# Substitutions in a minibinder against a single-stranded DNA-binding protein

The target was a single-stranded DNA-binding protein from Actinomycetota. Its site consisted mainly of β-strands, with neighboring loops, and presented a mixture of small polar, charged and aromatic side chains.

Target sequence: MNDIITTVIGNAVTDVSLRVTSAGTSVASFRIASNSRRFDKSTSSWIDQEPSYLSITAWSQLAENVALSVHKGQPLVVTGKLKVRQWQDEDKSGTNVEIDAIAIGHDLNRGTSEFTKVKRVSEFYEQDPWMNEASDTEINAA

The starting design, a helical minibinder of 76 residues: SDEREEALAEIEAEIALQEAADALARGREMAAAGRTGEAISYLEFQIPRLESRPVDDPEVKDLLERLKRLFAELTQ

Backbone model:
């Protein structure tokens, strides 16, 4: 297992696009911009660096939750599998930086949020507190 | 799988369209407000970034050409 796990803190710069594949799997994506600041000794002040832009992709239940919860401009923390892909056409080439998300949340250093629990197909077993973790089997999706 | 790749390609085009349309609107807003230097710097960063998207969509190409025309007008 040689996945590159990384975490990005930034802002959504697009709205979320959601699709359902022909096999019935949900997929969602949006762009995130992550800025850093550097102290500029020549001006004795902090300056913004040029942003890093990444594509965030989410699948299955996470995709549906992201489409309902994430809106352009919102501050986010995203952790997932980093993919850096080179691409080339006859006329141009480039590098695309993507994260296949494992978890996405609002950055509470930048604001507040309200949480709503998503109901699952095994909801009638959730009355038993000892079984709460057993009903969450995302490992078997995909 | 082909289904996942196809869905991702459709999403990539939609997102690129949003980004290009937003960049054009913001560049025009800065220019209309008389902030020509800011508009030039903004477009100089955005155009190559948007061109680097692996998207072959005619609407995105049209927006990129509009961005380049605006940049050329502001730098003359």
């Amino acid at each position: 297992m040689n996945d590159i796990i990384t975490t990005v803190i930034g802002n959504a710069v697009t709205d979320v696009s959601l699709r359902v594949t022909s096999a019935g799997t949900s997929v969602a994506s949006f762009r995130i911009a992550s800025n850093s600041r550097r102290f500029d000794k020549s001006t004795s002040s902090w300056i913004d660096q040029e942003p890093s832009y990444l594509s965030i992709t989410a699948w299955s239940q996470l995709a549906e939750n992201v489409a309902l919860s994430v809106h352009k401009g919102q501050p986010l923390v995203v952790t997932g599998k980093l993919k850096v892909r080179q691409w080339q056409d006859e006329d141009k080439s480039g590098t695309n930086v993507e994260i296949d998300a494992i978890a996405i949340g609002h950055d509470l250093n930048r604001g507040t949020s309200e949480f709503t629990k998503v109901k699952r197909v095994s909801e009638f077993y959730e009355q038993d507190p000892w079984m709460n973790e057993a009903s969450d089997t995302e490992i078997n999706a995909a | 799988s082909d289904e996942r790749e196809e869905a991702l390609a459709e999403i990539e085009a939609e997102i690129a369209l949003q980004e290009a349309a937003d960049a054009l609107a913001r560049g025009r807003e800065m220019a209309a407000a008389g902030r020509t230097g800011e508009a030039i710097s903004y477009l100089e960063f955005q155009i190559p970034r948007l061109e680097s998207r692996p998207v072959d969509d005619p609407e995105v190409k049209d927006l990129l050409e509009r961005l380049k025309r605006l940049f050329a007008e502001l730098t003359q």

All structures were modeled, so every effect on binding below is a prediction rather than a measurement. A script chose the substitutions, always in the binder, and each mutant was built from the running best and compared with it.

## 1. P54G

Binder P54, in the loop after helix 2, rested against target W87 and N96. Glycine was predicted to be neutral and was not kept. Most of that packing disappeared, while binder R53 traded a hydrogen bond to target S55 for a backbone bond to target N96, possibly offsetting the loss.

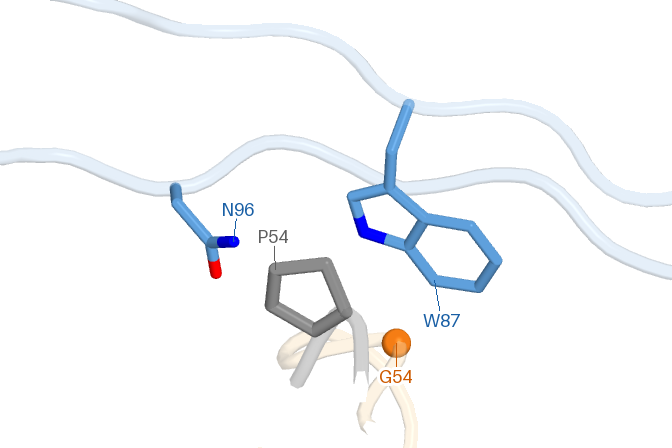
P54G beside target W87 and N96, with the old side chain in gray, the new in orange and target residues in blue. Throughout, dashed lines are the polar contacts of just the one model drawn; the text follows the consensus of the predictions, so the two can differ.

## 2. Q18D + F45Y

Binder Q18, on helix 1, touched target T14 and hydrogen-bonded to the backbone of D15; binder F45, on helix 2, lay against target E50, P51 and Y53. The pair underperformed in silico and was dropped. The mutant could not be placed reliably, leaving the cause unresolved.

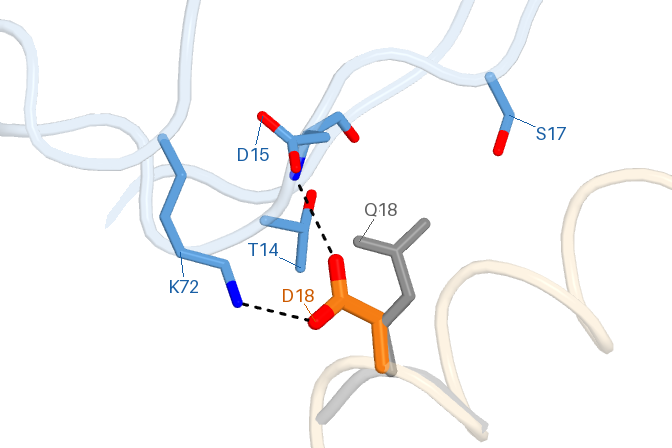
Q18D with target T14, D15, S17 and K72.

## 3. E3D + E12Q

On helix 1, binder E3 grazed target T21, S22 and A23, and binder E12 sat near the similarly charged target E98. Predicted affinity increased, making this the running best. D3 settled against target T21 and S22 and hydrogen-bonded to S22 and A23, while Q12 bonded to target S29. A closer fit to the loop or relief of repulsion could explain the gain; neither was isolated.

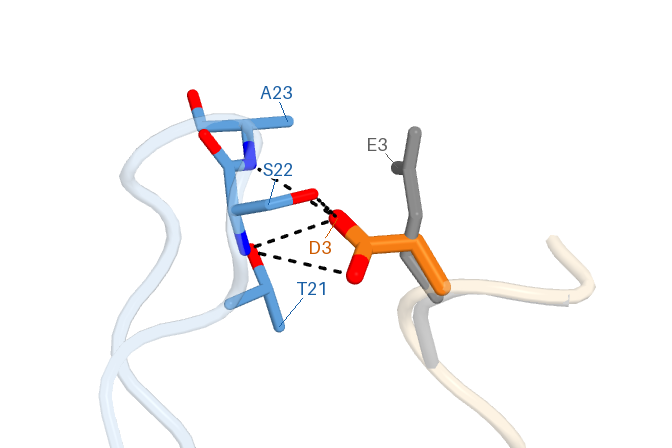
E3D with target T21, S22 and A23.

## 4. E10Q

Binder E10, on helix 1, formed a salt bridge with target R19. The mutant ranked about the same and was set aside. Q10 hydrogen-bonded to R19 and leaned on it, though some contacts elsewhere were lost. A neutral polar partner apparently sufficed here.

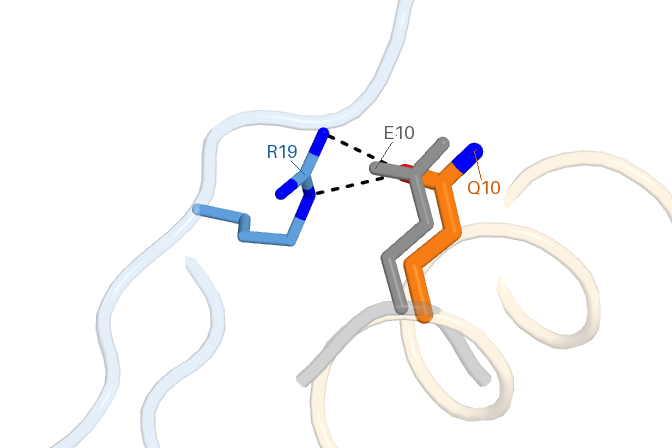
E10Q beside target R19.

## 5. R4M + E10K + I11A + S52T

On helix 1, binder R4 lay against target W59, E10 paired with target R19, and I11 covered target S17 to R19 and V27 to S29. On helix 2, the backbone of binder S52 bonded to target W87. The combination was predicted to be strongly deleterious and was discarded. No dependable pose emerged. Lysine near an arginine and the small size of alanine were plausible but unseparated causes.

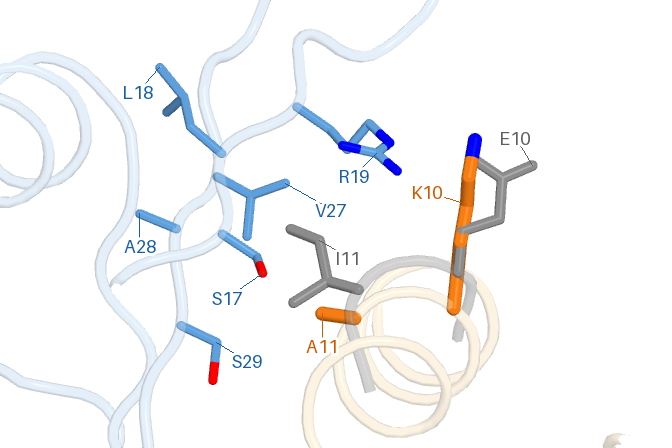
I11A and E10K laid onto the earlier design's pose, with target S17 to R19 and V27 to S29.

## 6. E19D + P54L

Binder E19, on helix 1, touched target T14 and formed a salt bridge with target R31; binder P54 contacted target W87 and N96. This mutant ranked worse and was not kept. Its placement was uncertain. Aspartate may have been too short to pair well with R31, although the leucine could also have contributed.

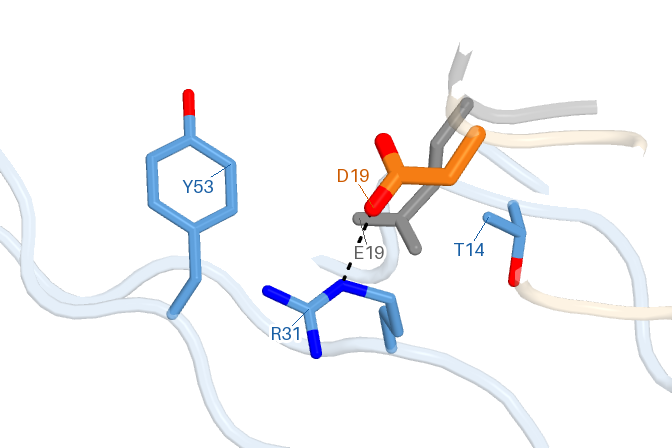
E19D with target T14, R31 and Y53.

## 7. L8M + E14V

On helix 1, binder L8 only brushed target V27 and T57, whereas binder E14 hydrogen-bonded to target S17 and paired with target R19. Predicted affinity decreased sharply, and the running best stood. Modeling gave no trustworthy pose. Valine can make neither polar interaction, a likely cost, though its effect was not separated from that of L8M.

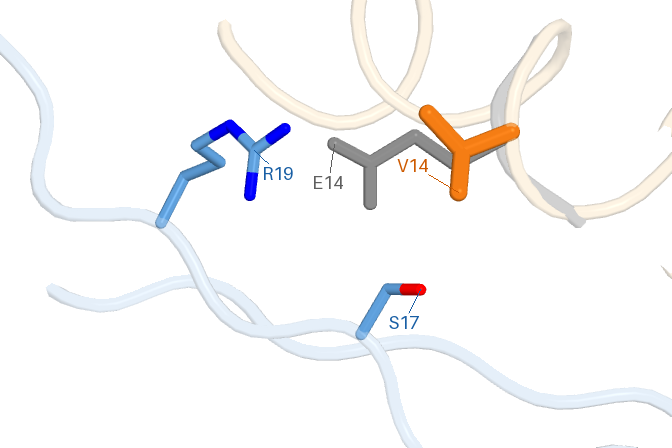
E14V overlaid on the earlier design's pose, with target S17 and R19.

## 8. E19Y

This substitution replaced the binder glutamate that lay against target T14 and paired with target R31. It was predicted to weaken binding greatly and was rejected. Without a reliable pose the reason remained an inference: tyrosine removed the charge complementing R31 and may also have been too bulky.

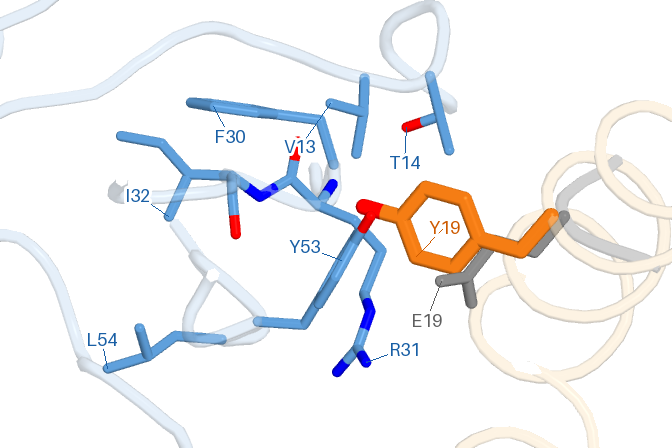
E19Y overlaid on the earlier design's pose, near target T14, F30, R31 and Y53.

## 9. K68R

Binder K68, on helix 3, sat close to another positive residue, target K92. Arginine left predicted affinity essentially unchanged, so lysine stayed. The like charges remained neighbors, which probably explained the lack of effect.

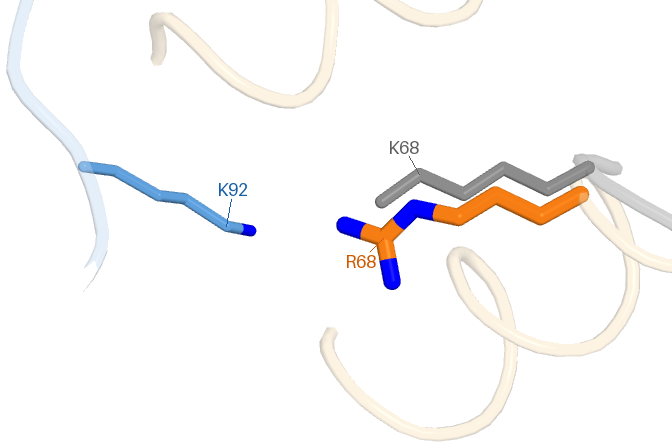
K68R beside target K92.

## 10. I11V

Binder I11 lay across target strand residues S17 to R19 and V27 to S29. Valine outperformed it in silico and was carried forward. V11 retained those contacts except for target A28, and binder Q12 gained a hydrogen bond to target T57. The smaller branched side chain may have let the helix settle while still covering the patch.

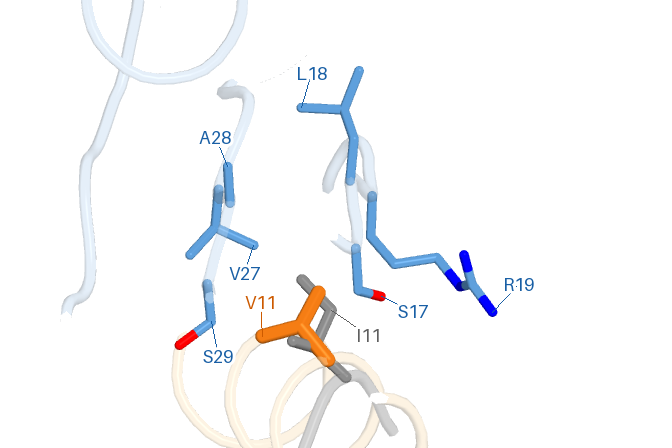
I11V with target S17 to R19 and V27 to S29.

## 11. S52G + P54G

Binder S52 bonded through its backbone to target W87, and binder P54 rested on target W87 and N96. Together the glycines were predicted to be beneficial, and both entered the running best. G52 kept the bond, G54 only grazed W87, and the backbone of binder R53 gained a bond to target N96. Added flexibility may have helped. Since P54G alone had been neutral, the gain seemed to need S52G or the intervening substitutions.

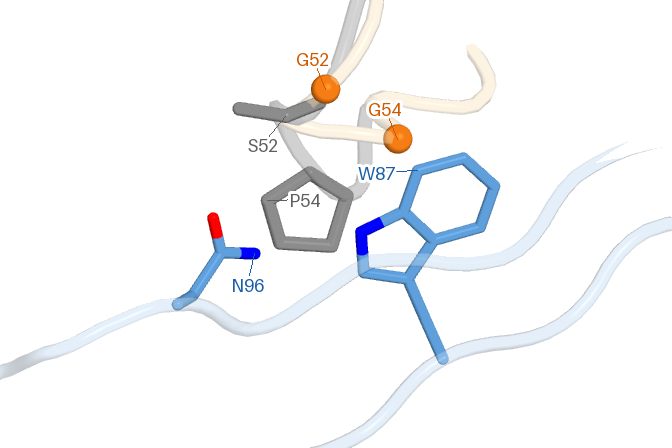
S52G and P54G with target W87 and N96.

## 12. R53F

Binder R53, at the end of helix 2, pressed against target R31 despite their shared charge, and its backbone bonded to target N96. Phenylalanine was predicted to strengthen binding and was retained. The ring contacted target R31, Y53 and N96, and the backbone added a bond to target R85. Elsewhere, binder K61 paired with target D89, while binder Q12 lost its hydrogen bonds. Keeping the packing without the repulsion was the likely benefit.

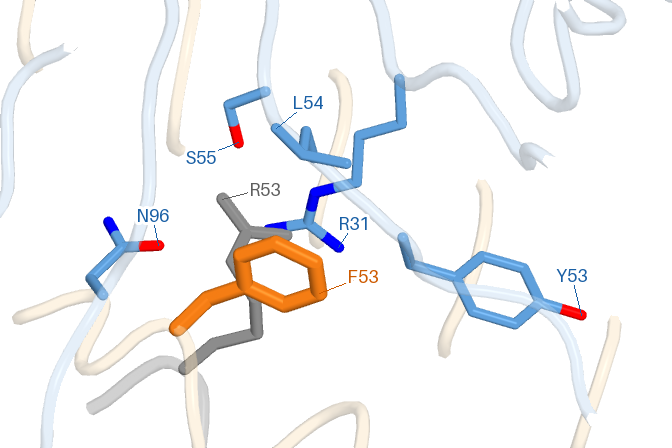
R53F with target R31, Y53, L54, S55 and N96.

## 13. D3S + Q18K + E51W + E65Y

Binder D3 hydrogen-bonded to target S22, and Q18 to the backbone of target D15. Binder E51 on helix 2 paired with target K92, which binder E65 on helix 3 scarcely reached. The mutant ranked far worse and was discarded. W51 contacted target W87, D89 and K92, but S3, K18 and Y65 made only glancing contact, and binder E19 lost its salt bridge to target R31. The lost polar interactions probably outweighed the new packing.

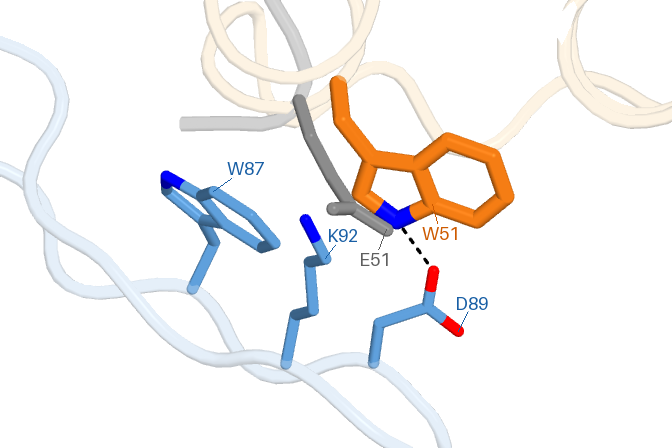
E51W with target W87, D89 and K92.

## 14. E14D + E19M

Binder E14 engaged target S17 and R19, while binder E19 touched target T14 and paired with target R31. The mutant underperformed by a wide margin in silico and was dropped. D14 preserved the glutamate's interactions, whereas M19 lay against T14 and R31 with no salt bridge. As with E19Y, the missing charge was the leading suspect.

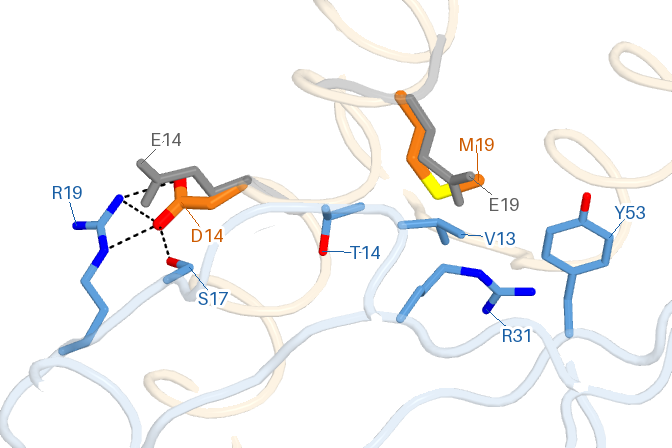
E19M and E14D with target T14, S17, R19 and R31.

## 15. F45S

Binder F45 rested against target E50 and Y53. With serine, predicted affinity decreased greatly, and the running best was unchanged. S45 made no lasting contact, and binder F53 also came away from target Y53. In this background, the interface appeared to depend on aromatic packing around that tyrosine.

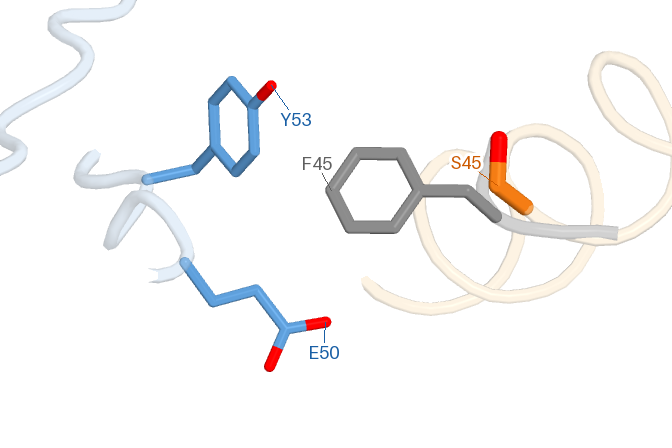
F45S with target E50 and Y53.

## 16. E14D + Q46M

Binder E14 bonded to target S17 and R19; binder Q46, on helix 2, had no consistent target partner. The pair was predicted to be deleterious and was not kept. D14 held the same partners and M46 stayed out of contact, while binder I15 lost target T14 and binder F53 lost target Y53. Other contacts were gained, so the structure offered no clear explanation.

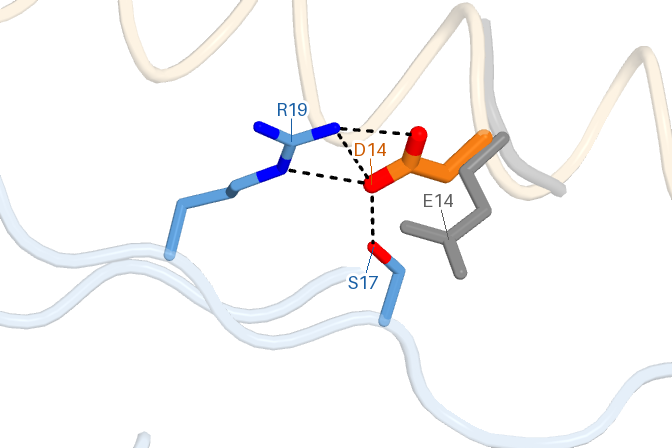
E14D with target S17 and R19.

## 17. L8Y + E14D + A16T + F45S

On helix 1, binder L8 lay against target T57 and W59, E14 engaged target S17 and R19, and A16 just reached target R31. Binder F45 contacted target E50 and Y53. The combination ranked better and became the running best.

Y8 kept the leucine's contacts, reached target R85 and hydrogen-bonded to target E98. T16 bonded to target R31, and binder Q12 regained bonds to target S29 and S55. D14 kept its partners, while S45 had none. Because F45S alone had been strongly deleterious in silico, the new helix 1 interactions probably compensated, though no single substitution could be credited.

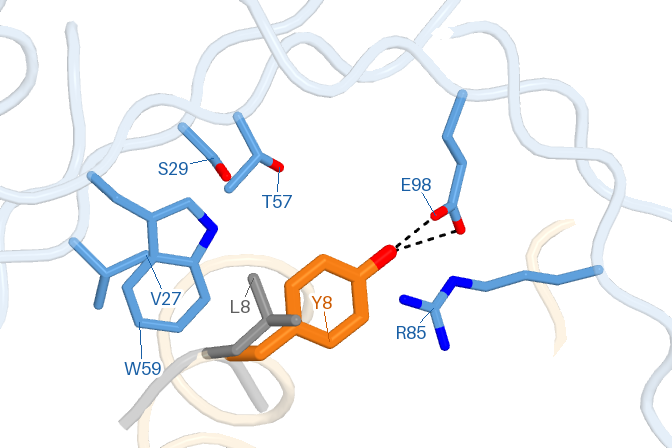
L8Y with target T57, W59, R85 and E98.

## 18. D3Q + I15N + Q18H + F53W

Binder D3 held target T21 and S22, and I15 covered target T14, S29, F30 and R31. Binder Q18 contacted target T14 and D15, and F53 met target R31 and N96. These substitutions were predicted to weaken binding and were rejected. Q3 still made hydrogen bonds and W53 packed more broadly, but N15 exchanged most of its packing for bonds to target S29, and H18 lost steady contact. Those helix 1 losses may have dominated.

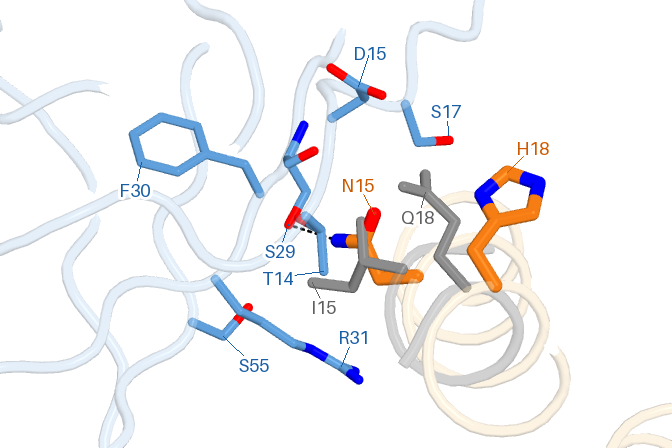
I15N and Q18H with target T14, D15, S29, F30 and R31.

## The overall best design

Mutant 17 was the overall best and ranked far better than the start in silico. It carried E3D + L8Y + I11V + E12Q + E14D + A16T + F45S + S52G + R53F + P54G, and its interface was modeled with confidence.

Its sequence: SDDREEAYAEVQADITLQEAADALARGREMAAAGRTGEAISYLESQIPRLEGFGVDDPEVKDLLERLKRLFAELTQ

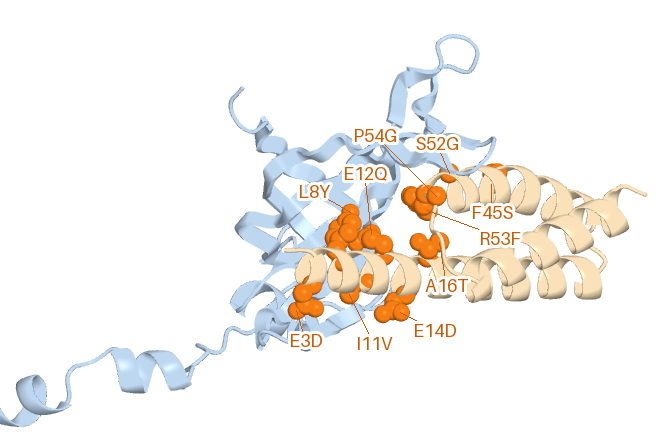
The whole final complex, with the target in pale blue, the binder in pale orange and side chains that differ from the start as orange spheres.

## What the predictions favored

Binder helix 1 carried most of the interface. At its center, the predictions favored branched hydrophobic residues, V11 and I15, against the target strands, with valine preferred to isoleucine at 11. Hydrogen-bonding side chains surrounded them: D3 at target S22, Y8 beside target W59 and E98, neutral Q12 over target S29, S55 and T57, T16 at target R31, and Q18 at the backbone of target D15. Apart from V11, support for these came from combined substitutions.

The target's positive residues were matched by binder acids: E19 for target R31, glutamate or aspartate at 14 for target R19, E51 for target K92 and the unvaried D22 for target K72. Binder position 10 tolerated glutamine. At the end of helix 2, the predictions favored uncharged F53 against target R31, flanked by glycines, with backbone bonds to target W87 and N96.

The predictions argued against replacing binder E19 or facing target R31 with arginine at 53. Removing binder F45 was costly alone and was tolerated only alongside helix 1 changes. With less certainty, they also disfavored alanine at 11, valine at 14, asparagine at 15 and replacements for binder Q18.